User: The target is an HTH cro/C1-type domain-containing protein from Moraxellaceae: MRFRDFILKMTPEQLEKYAKAAGTTSGYLKTHLLYGYKEPRRKLRTALVQASNGQVSEQEVLQHFGLYPVQTLPNQNGNEVAI

The starting antibody Fv, numbered sequentially along each chain (H: heavy, L: light, target residues unprefixed), is: VH: QVQLPESGPRLVKPSETLSLTCSVSGEPIRLDKGPYTWIRQHPGKGLEWIGNIEDPNFPDYSPSLKTRLTISIDTSKNQFYLRLNSATAADTAVYYCARLNIVRVSPREYTLAMDVWGQGTTVTVSS VL: DIVMTQSPLSLPVTPGEPASISCRSSQSLVDEDGDTLLDWYLQKPGQSPQLLIYLVSNRFSGVPDRFSGSGSGTYFTLKISRVEAEDVGVYYCMQLLDEHFTFGQGTKVEIK

A model of the two together, with the target as the first chain:
């Protein structure tokens, strides 16, 4: 199952349990991991796979974070922000 | 460029629902680049985060407001919304919408930050 | 929730002099990848807040190089090397580590 789909199918309670089992929080998952811009280090990546109980493979986690490069353009103030 | 004007009634009676709209202009709503956000500021006080709305309409709420709060999004109208039930005088504030976006730090390094803010709308809860 | 505490809450300055604002978090803002999730916002009089600094020390576009951010773990500093009249307003630190974002109380910078 794709990692994004696995996260998005869960209820808030299920997501909180999953995040705790992986050693993170549901807020960090939804804020920083869901959008694929920030690849987790191996320890967290392994924990995310193990906590899924076979629903998500390590390859599927890596594929989710392989959405690089993030396309950016200068905003009205000149910083490169996602488009 | 991108703008986030807030709109809604400026006066709300106690016990009624405070309802606000954020209209996204200058781009279509994006559900894969970070959440949209509501923030408020009480008279003479600091900023308070209210909540986020993210794909697929999977909101996060401030614990203090969670039981009264609904945040939603309508991509066909390019808008997102704040509903706060059972309003009291303590909900009197300026309400801002903001975009939490992916911002580049360096080659291949990114973070989230509120890069665009609305102008704010004042809501008074009074008899 | 992570509590963000700013000091001072009011900072009168003479134009041309430096200013320093501190922000302390009730717990570490370092994530599992070693990034420290702390931003600074400025609200000028009568305006909406605007992004000033992200990820502790990175200036957002259009922010003058007289602004600098530093810190680690639970203690952070925003410095203005030479205050100008346009720098008056309220400065807020904000953490975005996990599920509930929180702002500091704000530091009001004003010309004395």
């Amino acid at each position: 199952m794709r990692f994004r789909d696995f996260i998005l199918k869960m209820t808030p309670e299920q997501l909180e349990k999953y995040a705790k089992a992986a050693g993170t929080t549901s807020g960090y998952l939804k804020t920083h991991l869901l959008y694929g811009y920030k690849e987790p280090r191996r320890k967290l990546r392994t924990a995310l796979v193990q906590a899924s109980n076979g629903q998500v493979s390590e390859q599927e986690v890596l594929q989710h974070f392989g959405l690089y490069p993030v396309q950016t353009l200068p905003n009205q103030n000149g910083n490169e922000v996602a488009i | 460029q991108v703008q986030l004007p807030e709109s809604g009634p400026r006066l709300v009676k106690p016990s009624e629902t405070l309802s606000l709209t954020c209209s996204v202009s200058g781009e279509p709503i994006r559900l894969d680049k970070g959440p949209y956000t509501w923030i408020r500021q009480h008279p003479g006080k600091g900023l308070e985060w209210i909540g986020n709305i993210e794909d697929p309409n999977f909101p996060d709420y401030s614990p203090s407001l969670k039981t009264r709060l609904t945040i939603s999004i309508d991509t066909s109208k390019n808008q997102f919304y704040l509903r706060l039930n059972s309003a009291t005088a303590a909900d009197t504030a300026v309400y801002y919408c903001a975009r939490l976006n992916i911002v580049r730090v360096s080659p291949r390094e990114y973070t989230l930050a509120m890069d665009v803010w609305g102008q704010g709308t004042t809501v008074t809860v009074s008899s | 929730d992570i509590v963000m505490t700013q000091s001072p809450l009011s900072l009168p300055v003479t134009p041309g002099e430096p200013a320093s604002i501190s922000c302390r978090s009730s717990q570490s803002l370092v994530d599992e990848d070693g990034d420290t999730l702390l931003d600074w916002y400025l609200q000028k009089p009568g305006q909406s807040p605007q992004l000033l600094i992200y990820l502790v020390s990175n200036r957002f576009s259009g922010v003058p190089d007289r602004f600098s951010g530093s810190g680690s773990g639970t203690y952070f500093t925003l410095k203005i090397s030479r205050v100008e009249a346009e720098d008056v307003g309220v400065y807020y630190c904000m953490q975005l580590l996990d599920e509930h974002f929180t702002f500091g109380q704000g530091t009001k910078v004003e010309i004395k």

Model: All structures and effects described here are computed predictions, not measurements.

User: Should I expect H:D32R/L:D35S/L:E99N to leave binding intact, or change it?

Model: Predicted binding stays about the same, so the starting design remains the incumbent, the design each mutant builds on. L:Ser35 holds Lys38 by a hydrogen bond instead of a salt bridge, and L:Asn99 trades a hydrogen bond with Ser26 for a backbone one to Thr31. H:Arg32 finds no lasting partner.

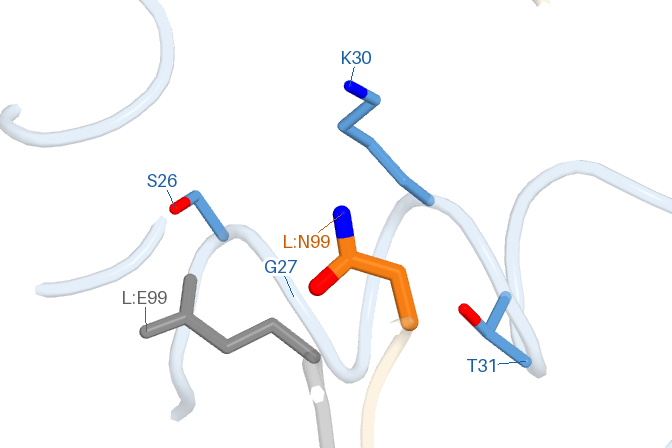
L:E99N beside Ser26, Gly27 and Thr31, with the old side chain gray, the new orange and target residues blue. Throughout, dashed lines are the polar contacts of just the one model drawn; the text goes by what most predictions agree on, which may be fewer bonds.

User: Does H:D60W/H:N101F/L:F101H leave binding intact?

Model: No, it impairs predicted binding. Previously H:Asp60 paired with Lys30, H:Asn101 bonded to the Ala82 backbone and L:Phe101 lay against Thr31. The mutant cannot be placed reliably, so the cause is unclear.

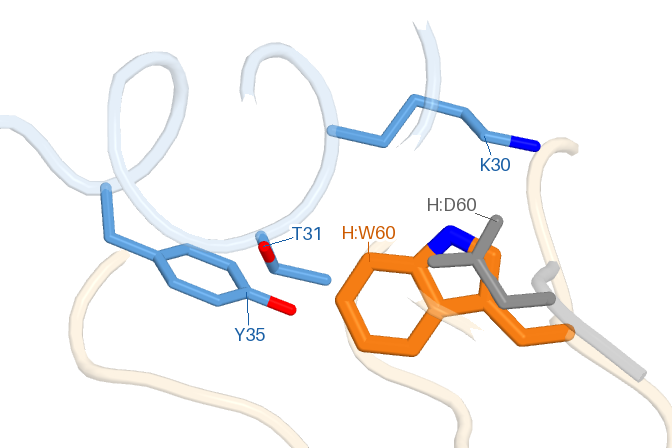
H:D60W beside Lys30, Thr31 and Tyr35.

User: How does H:D55S/L:L97D affect the thermodynamic favourability of binding?

Model: It is essentially unaffected in the prediction. Both positions only graze the target before and after, near Leu8 and Tyr28 respectively, which may explain the tolerance.

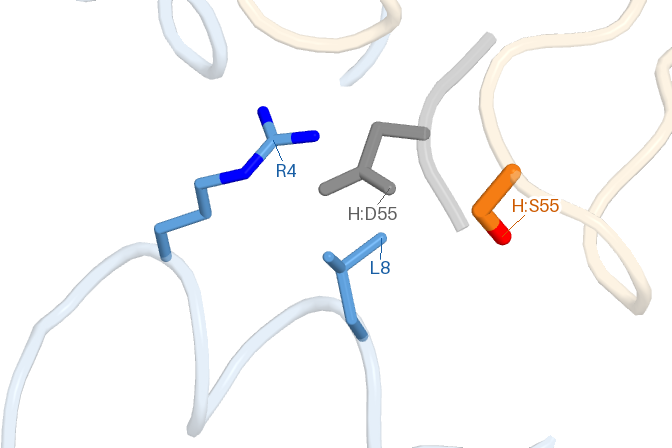
H:D55S beside Arg4 and Leu8.

User: Is H:Y110F/L:Y54F predicted to strengthen or weaken binding?

Model: Neither; predicted binding stays about the same. H:Phe110 keeps Tyr37 but leaves Tyr68 and Val70, and L:Phe54 loses the hydrogen bond to Asn79. Both hydroxyls appear dispensable.

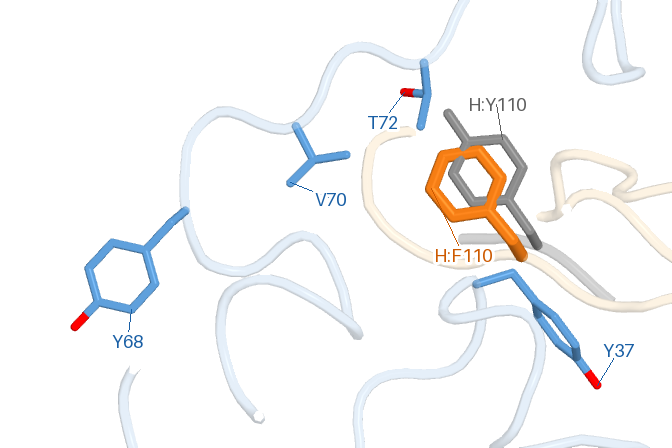
H:Y110F beside Tyr37, Tyr68 and Val70.

User: Should I expect H:R30K/H:D60Y to change binding?

Model: Expect a change for the worse. H:Arg30 only skimmed Ala82 and Ile83, whereas H:Asp60 formed a salt bridge with Lys30. No trustworthy pose emerges, but both mutants putting an aromatic ring at H:60 suffer, suggesting that the small acid suits it better.

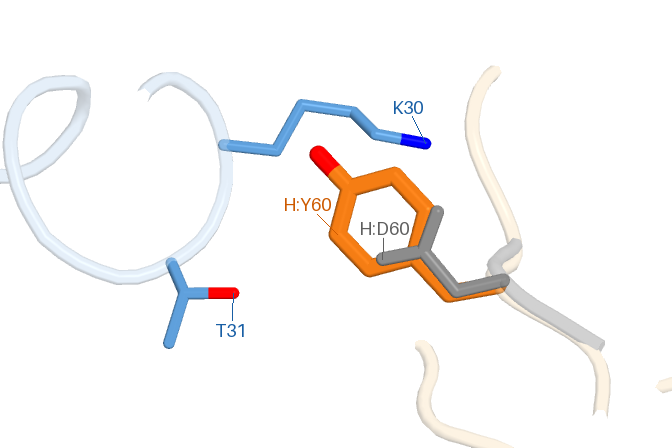
H:D60Y laid onto the earlier design's pose, beside Lys30 and Thr31.

User: Does H:F58M leave binding intact?

Model: Yes, and it improves predicted binding, making this the incumbent. In CDR-H2, phenylalanine touched Leu15 and Lys30; methionine reaches Leu8, Lys30 and Leu34. A flexible chain probably fits this largely hydrophobic patch better than a rigid ring. Elsewhere, H:Asp60 gains a hydrogen bond to Tyr35 and L:Glu32 one to Thr24, while some packing against Thr31 is lost.

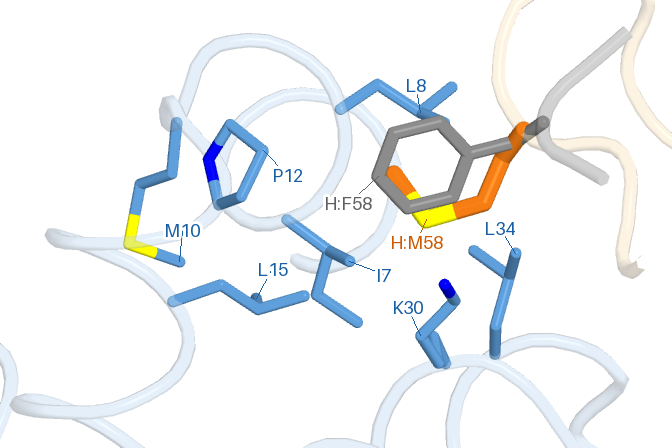
H:F58M beside Leu8, Leu15, Lys30 and Leu34.

User: How does H:N101W/L:D35R/L:L96S affect the favourability of binding?

Model: It is predicted to drop sharply. L:Arg35 bonds to Tyr37 but puts positive charge beside Lys38, which loses its salt bridges to both L:35 and L:31. Repulsion is plausible, since neutral serine at L:35 was tolerated, though it is not isolated here. H:Trp101 makes no stable contact, and L:Ser96 keeps the backbone bond to His32.

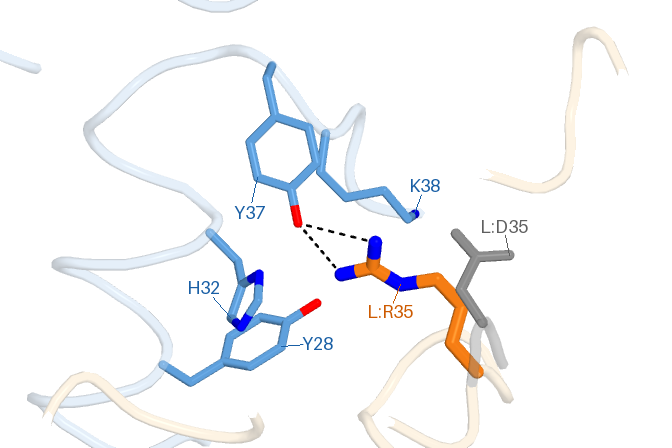
L:D35R beside Tyr37 and Lys38.

User: Is H:L31G/H:D115E/L:D98G predicted to strengthen or weaken binding?

Model: It is predicted to weaken it greatly. L:Gly98 gives up the aspartate's hold on Gly27 and the Tyr28 backbone, H:Glu115 loses a faint contact with Val81, and the antibody shifts, although H:Gly31 gains a backbone bond to Arg4. The new glycines may loosen their loops.

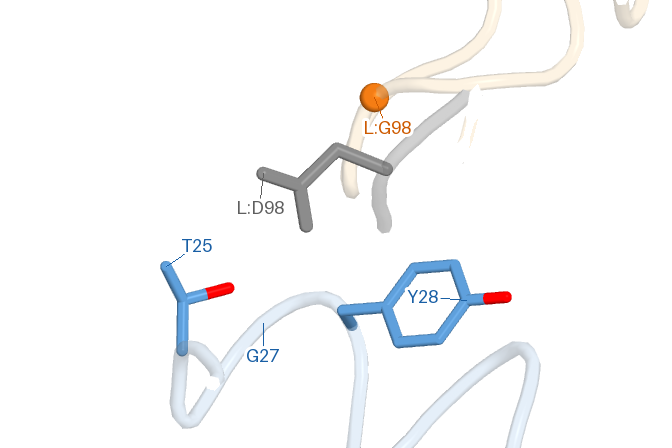
L:D98G beside Gly27 and Tyr28.

User: Should I expect H:L31I/H:M58T/L:S61H to change binding?

Model: Yes, the predicted change is for the worse. The shorter H:Thr58 retains Leu8 and Leu34 but misses Lys30, and L:His61 loses serine's hydrogen bonds to Asn75, Asn77 and Asn79. Either loss could matter. H:Ile31, like leucine, only brushes Arg4.

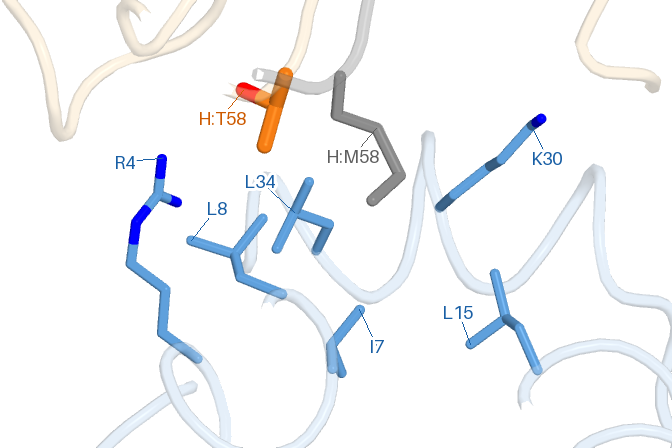
H:M58T beside Leu8, Lys30 and Leu34.

User: Does H:N101S/L:F60K leave binding intact?

Model: No, modelled binding is impaired. L:Phe60 rested on Val81, which H:Asn101 also grazed, and neither replacement engages the target. The pose moves, and backbone bonds to Glu80 and Ala82 disappear, suggesting a looser grip on the target's tail.

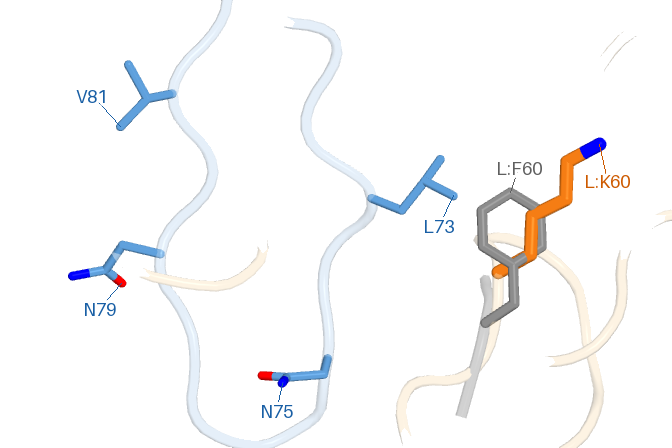
L:F60K beside Asn79 and Val81.

User: How does L:D33I/L:L37Y affect the favourability of binding?

Model: It goes up in the prediction, and this mutant becomes the incumbent. In CDR-L1, L:Ile33 exchanges a salt bridge with Lys38 and hydrogen bonds with Arg41 for packing against both. L:Tyr37 keeps leucine's contact with His32. Long basic side chains offer nonpolar surface as well as charge, which may suit isoleucine, but neither replacement can be credited alone.

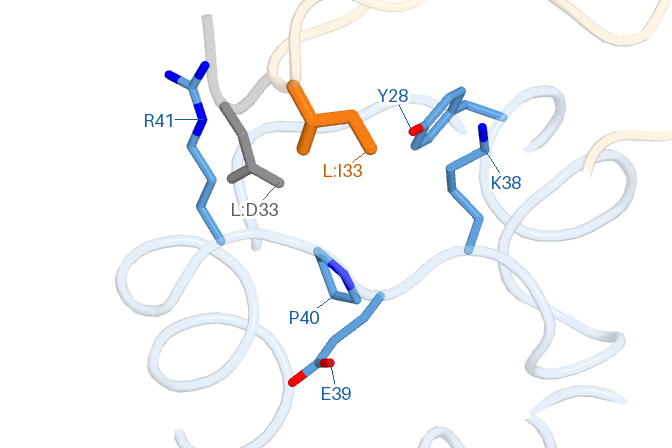
L:D33I beside Lys38, Pro40 and Arg41.

User: Is H:I102L/L:I33G/L:E99Y predicted to strengthen or weaken binding?

Model: Neither; predicted binding holds about level, and the incumbent stays. H:Leu102 keeps Tyr37, L:Gly33 swaps packing for a backbone bond to Arg41, and L:Tyr99 keeps Gly27 without the Lys30 salt bridge. A regained pairing of L:Asp31 with Lys38 may compensate. Isoleucine at L:33 thus seems not to be essential.

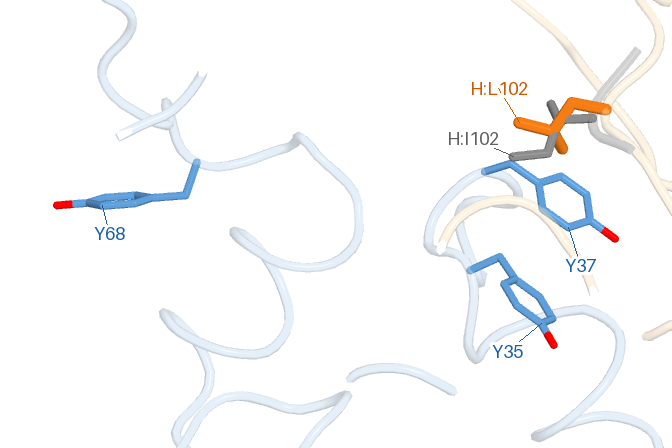
H:I102L beside Tyr35, Tyr37 and Tyr68.

User: Should I expect H:L112N/L:E32A/L:D35H to change binding?

Model: Expect it to become much worse. H:Leu112 nestled among Thr31, Tyr35 and Tyr37, L:Glu32 touched Arg41 and Leu44, and L:Asp35 paired with Lys38. Removing both hydrophobic surface and negative charge could be costly, but there is no reliable pose to check this against.

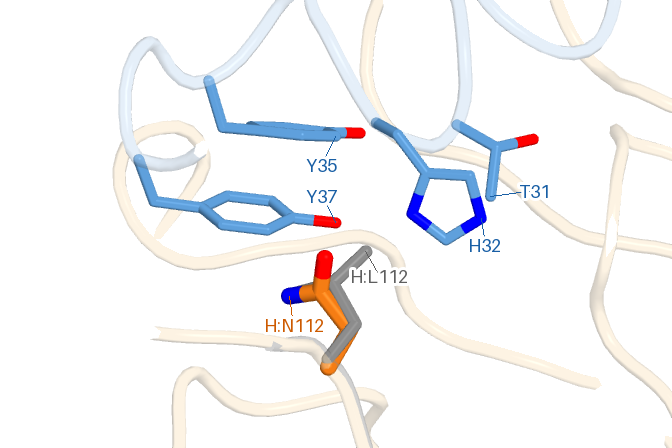
H:L112N laid onto the earlier design's pose, beside Thr31, Tyr35 and Tyr37.

User: Does H:E54L/L:D31S/L:E99D leave binding intact?

Model: Yes, and predicted binding improves, giving a new incumbent. H:Leu54 lies against Lys30, whereas glutamate touched Leu34 and Tyr35. L:Asp99 keeps the Lys30 salt bridge and adds packing there, and L:Ser31 preserves the hydrogen bond to Tyr28. New bonds join H:Thr111 to Lys38 and L:Glu32 to Thr24. A snugger fit around Lys30 may help, though the contributions cannot be separated.

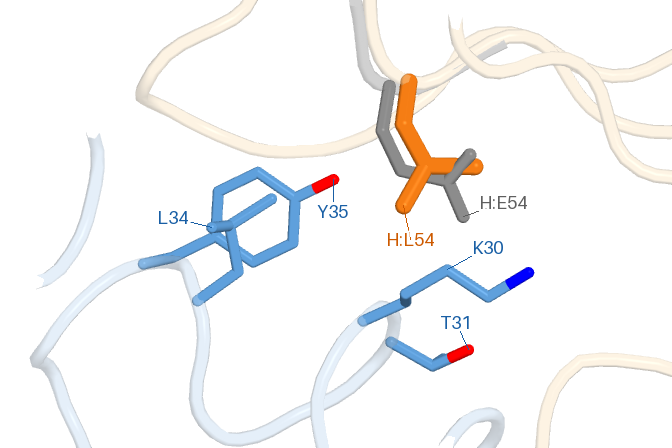
H:E54L beside Lys30, Leu34 and Tyr35.

User: How does H:T111W affect the favourability of binding?

Model: It is computed to go down. Threonine in CDR-H3 hydrogen-bonded to Lys38, while tryptophan only skims Tyr37 and Lys38. H:Tyr110 and L:Tyr37 also lose their bonds to that lysine, so the bulky ring probably disrupts a shared polar network.

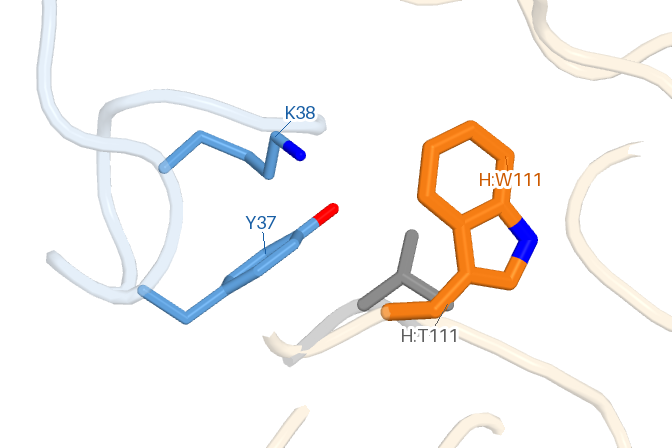
H:T111W beside Tyr37 and Lys38, with the old binder laid onto the new pose.

User: Is L:S31L predicted to strengthen or weaken binding?

Model: It is predicted to weaken it. Leucine still touches Tyr28 but cannot make the hydrogen bond that serine and aspartate both supplied. The pose shifts and bonds to Lys38 and Thr24 are lost, suggesting that a small polar residue helps seat this loop.

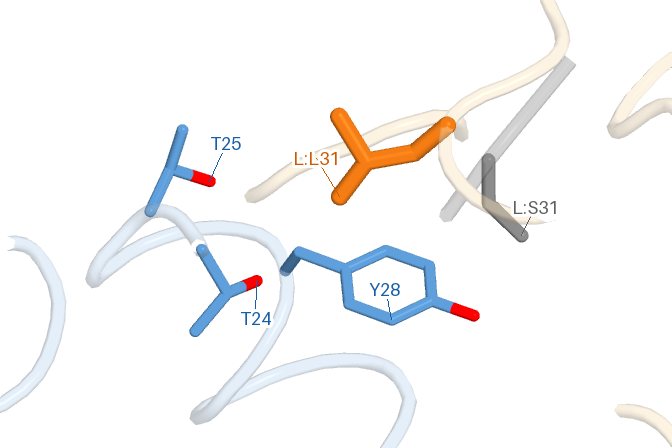
L:S31L beside Thr24 and Tyr28, with the old binder laid onto the new pose.

User: Should I expect H:G34W/L:E32G to change binding?

Model: Yes, predicted binding is far worse. L:Gly32 loses glutamate's hydrogen bond and packing with Thr24, and H:Trp34 finds no steady partner where glycine brushed Tyr35. Bonds from H:Thr111 to Lys38 and L:Ser31 to Tyr28 also vanish. Either replacement might reshape its loop.

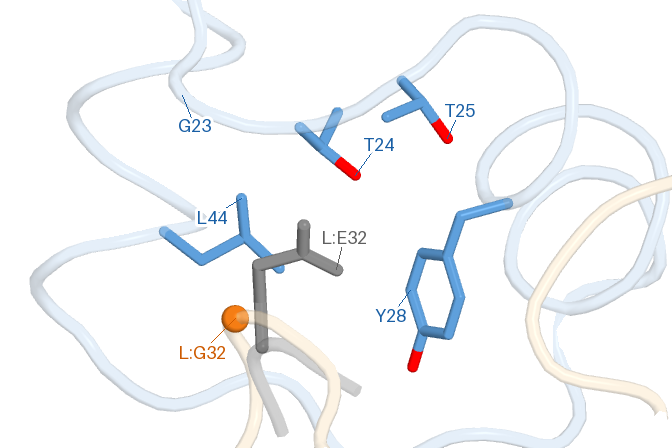
L:E32G beside Thr24, Tyr28 and Leu44.

User: Which design is best overall?

Model: The one carrying H:E54L/H:F58M/L:D31S/L:D33I/L:L37Y/L:E99D, which has a confidently modelled interface and is predicted to bind far better than the start: VH: QVQLPESGPRLVKPSETLSLTCSVSGEPIRLDKGPYTWIRQHPGKGLEWIGNILDPNMPDYSPSLKTRLTISIDTSKNQFYLRLNSATAADTAVYYCARLNIVRVSPREYTLAMDVWGQGTTVTVSS VL: DIVMTQSPLSLPVTPGEPASISCRSSQSLVSEIGDTYLDWYLQKPGQSPQLLIYLVSNRFSGVPDRFSGSGSGTYFTLKISRVEAEDVGVYYCMQLLDDHFTFGQGTKVEIK

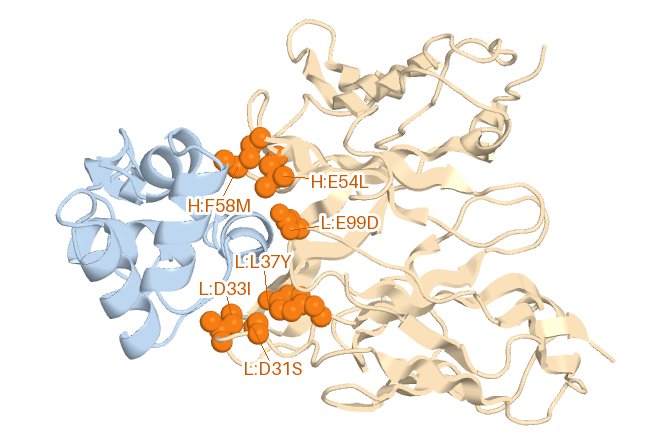
The final complex, target pale blue and binder pale orange, with side chains that differ from the start as orange spheres.

User: What does this target want from a binder?

Model: The predictions favour surrounding Lys30 and Lys38 with both polar and nonpolar partners. For Lys30, that means acids at H:60 and L:99, leucine at H:54, and flexible methionine at H:58, which also reaches Leu8. For Lys38, it means aspartate at L:35, hydrogen bonds from H:Thr111 and L:Tyr37, and packing from L:Ile33, although L:33 and L:99 tolerate variety.

They also favour hydrophobic side chains at H:102, H:110 and H:112 against Tyr37, a small polar residue at L:31 for Tyr28, and keeping L:Glu32 by Thr24 and L:Asp98 by Gly27. They disfavour tryptophan at H:111 and leucine at L:31. Less certainly, because these came with other replacements, they disfavour aromatics at H:60, positive charge at L:35, a polar residue at H:112, and glycine at L:32 or L:98.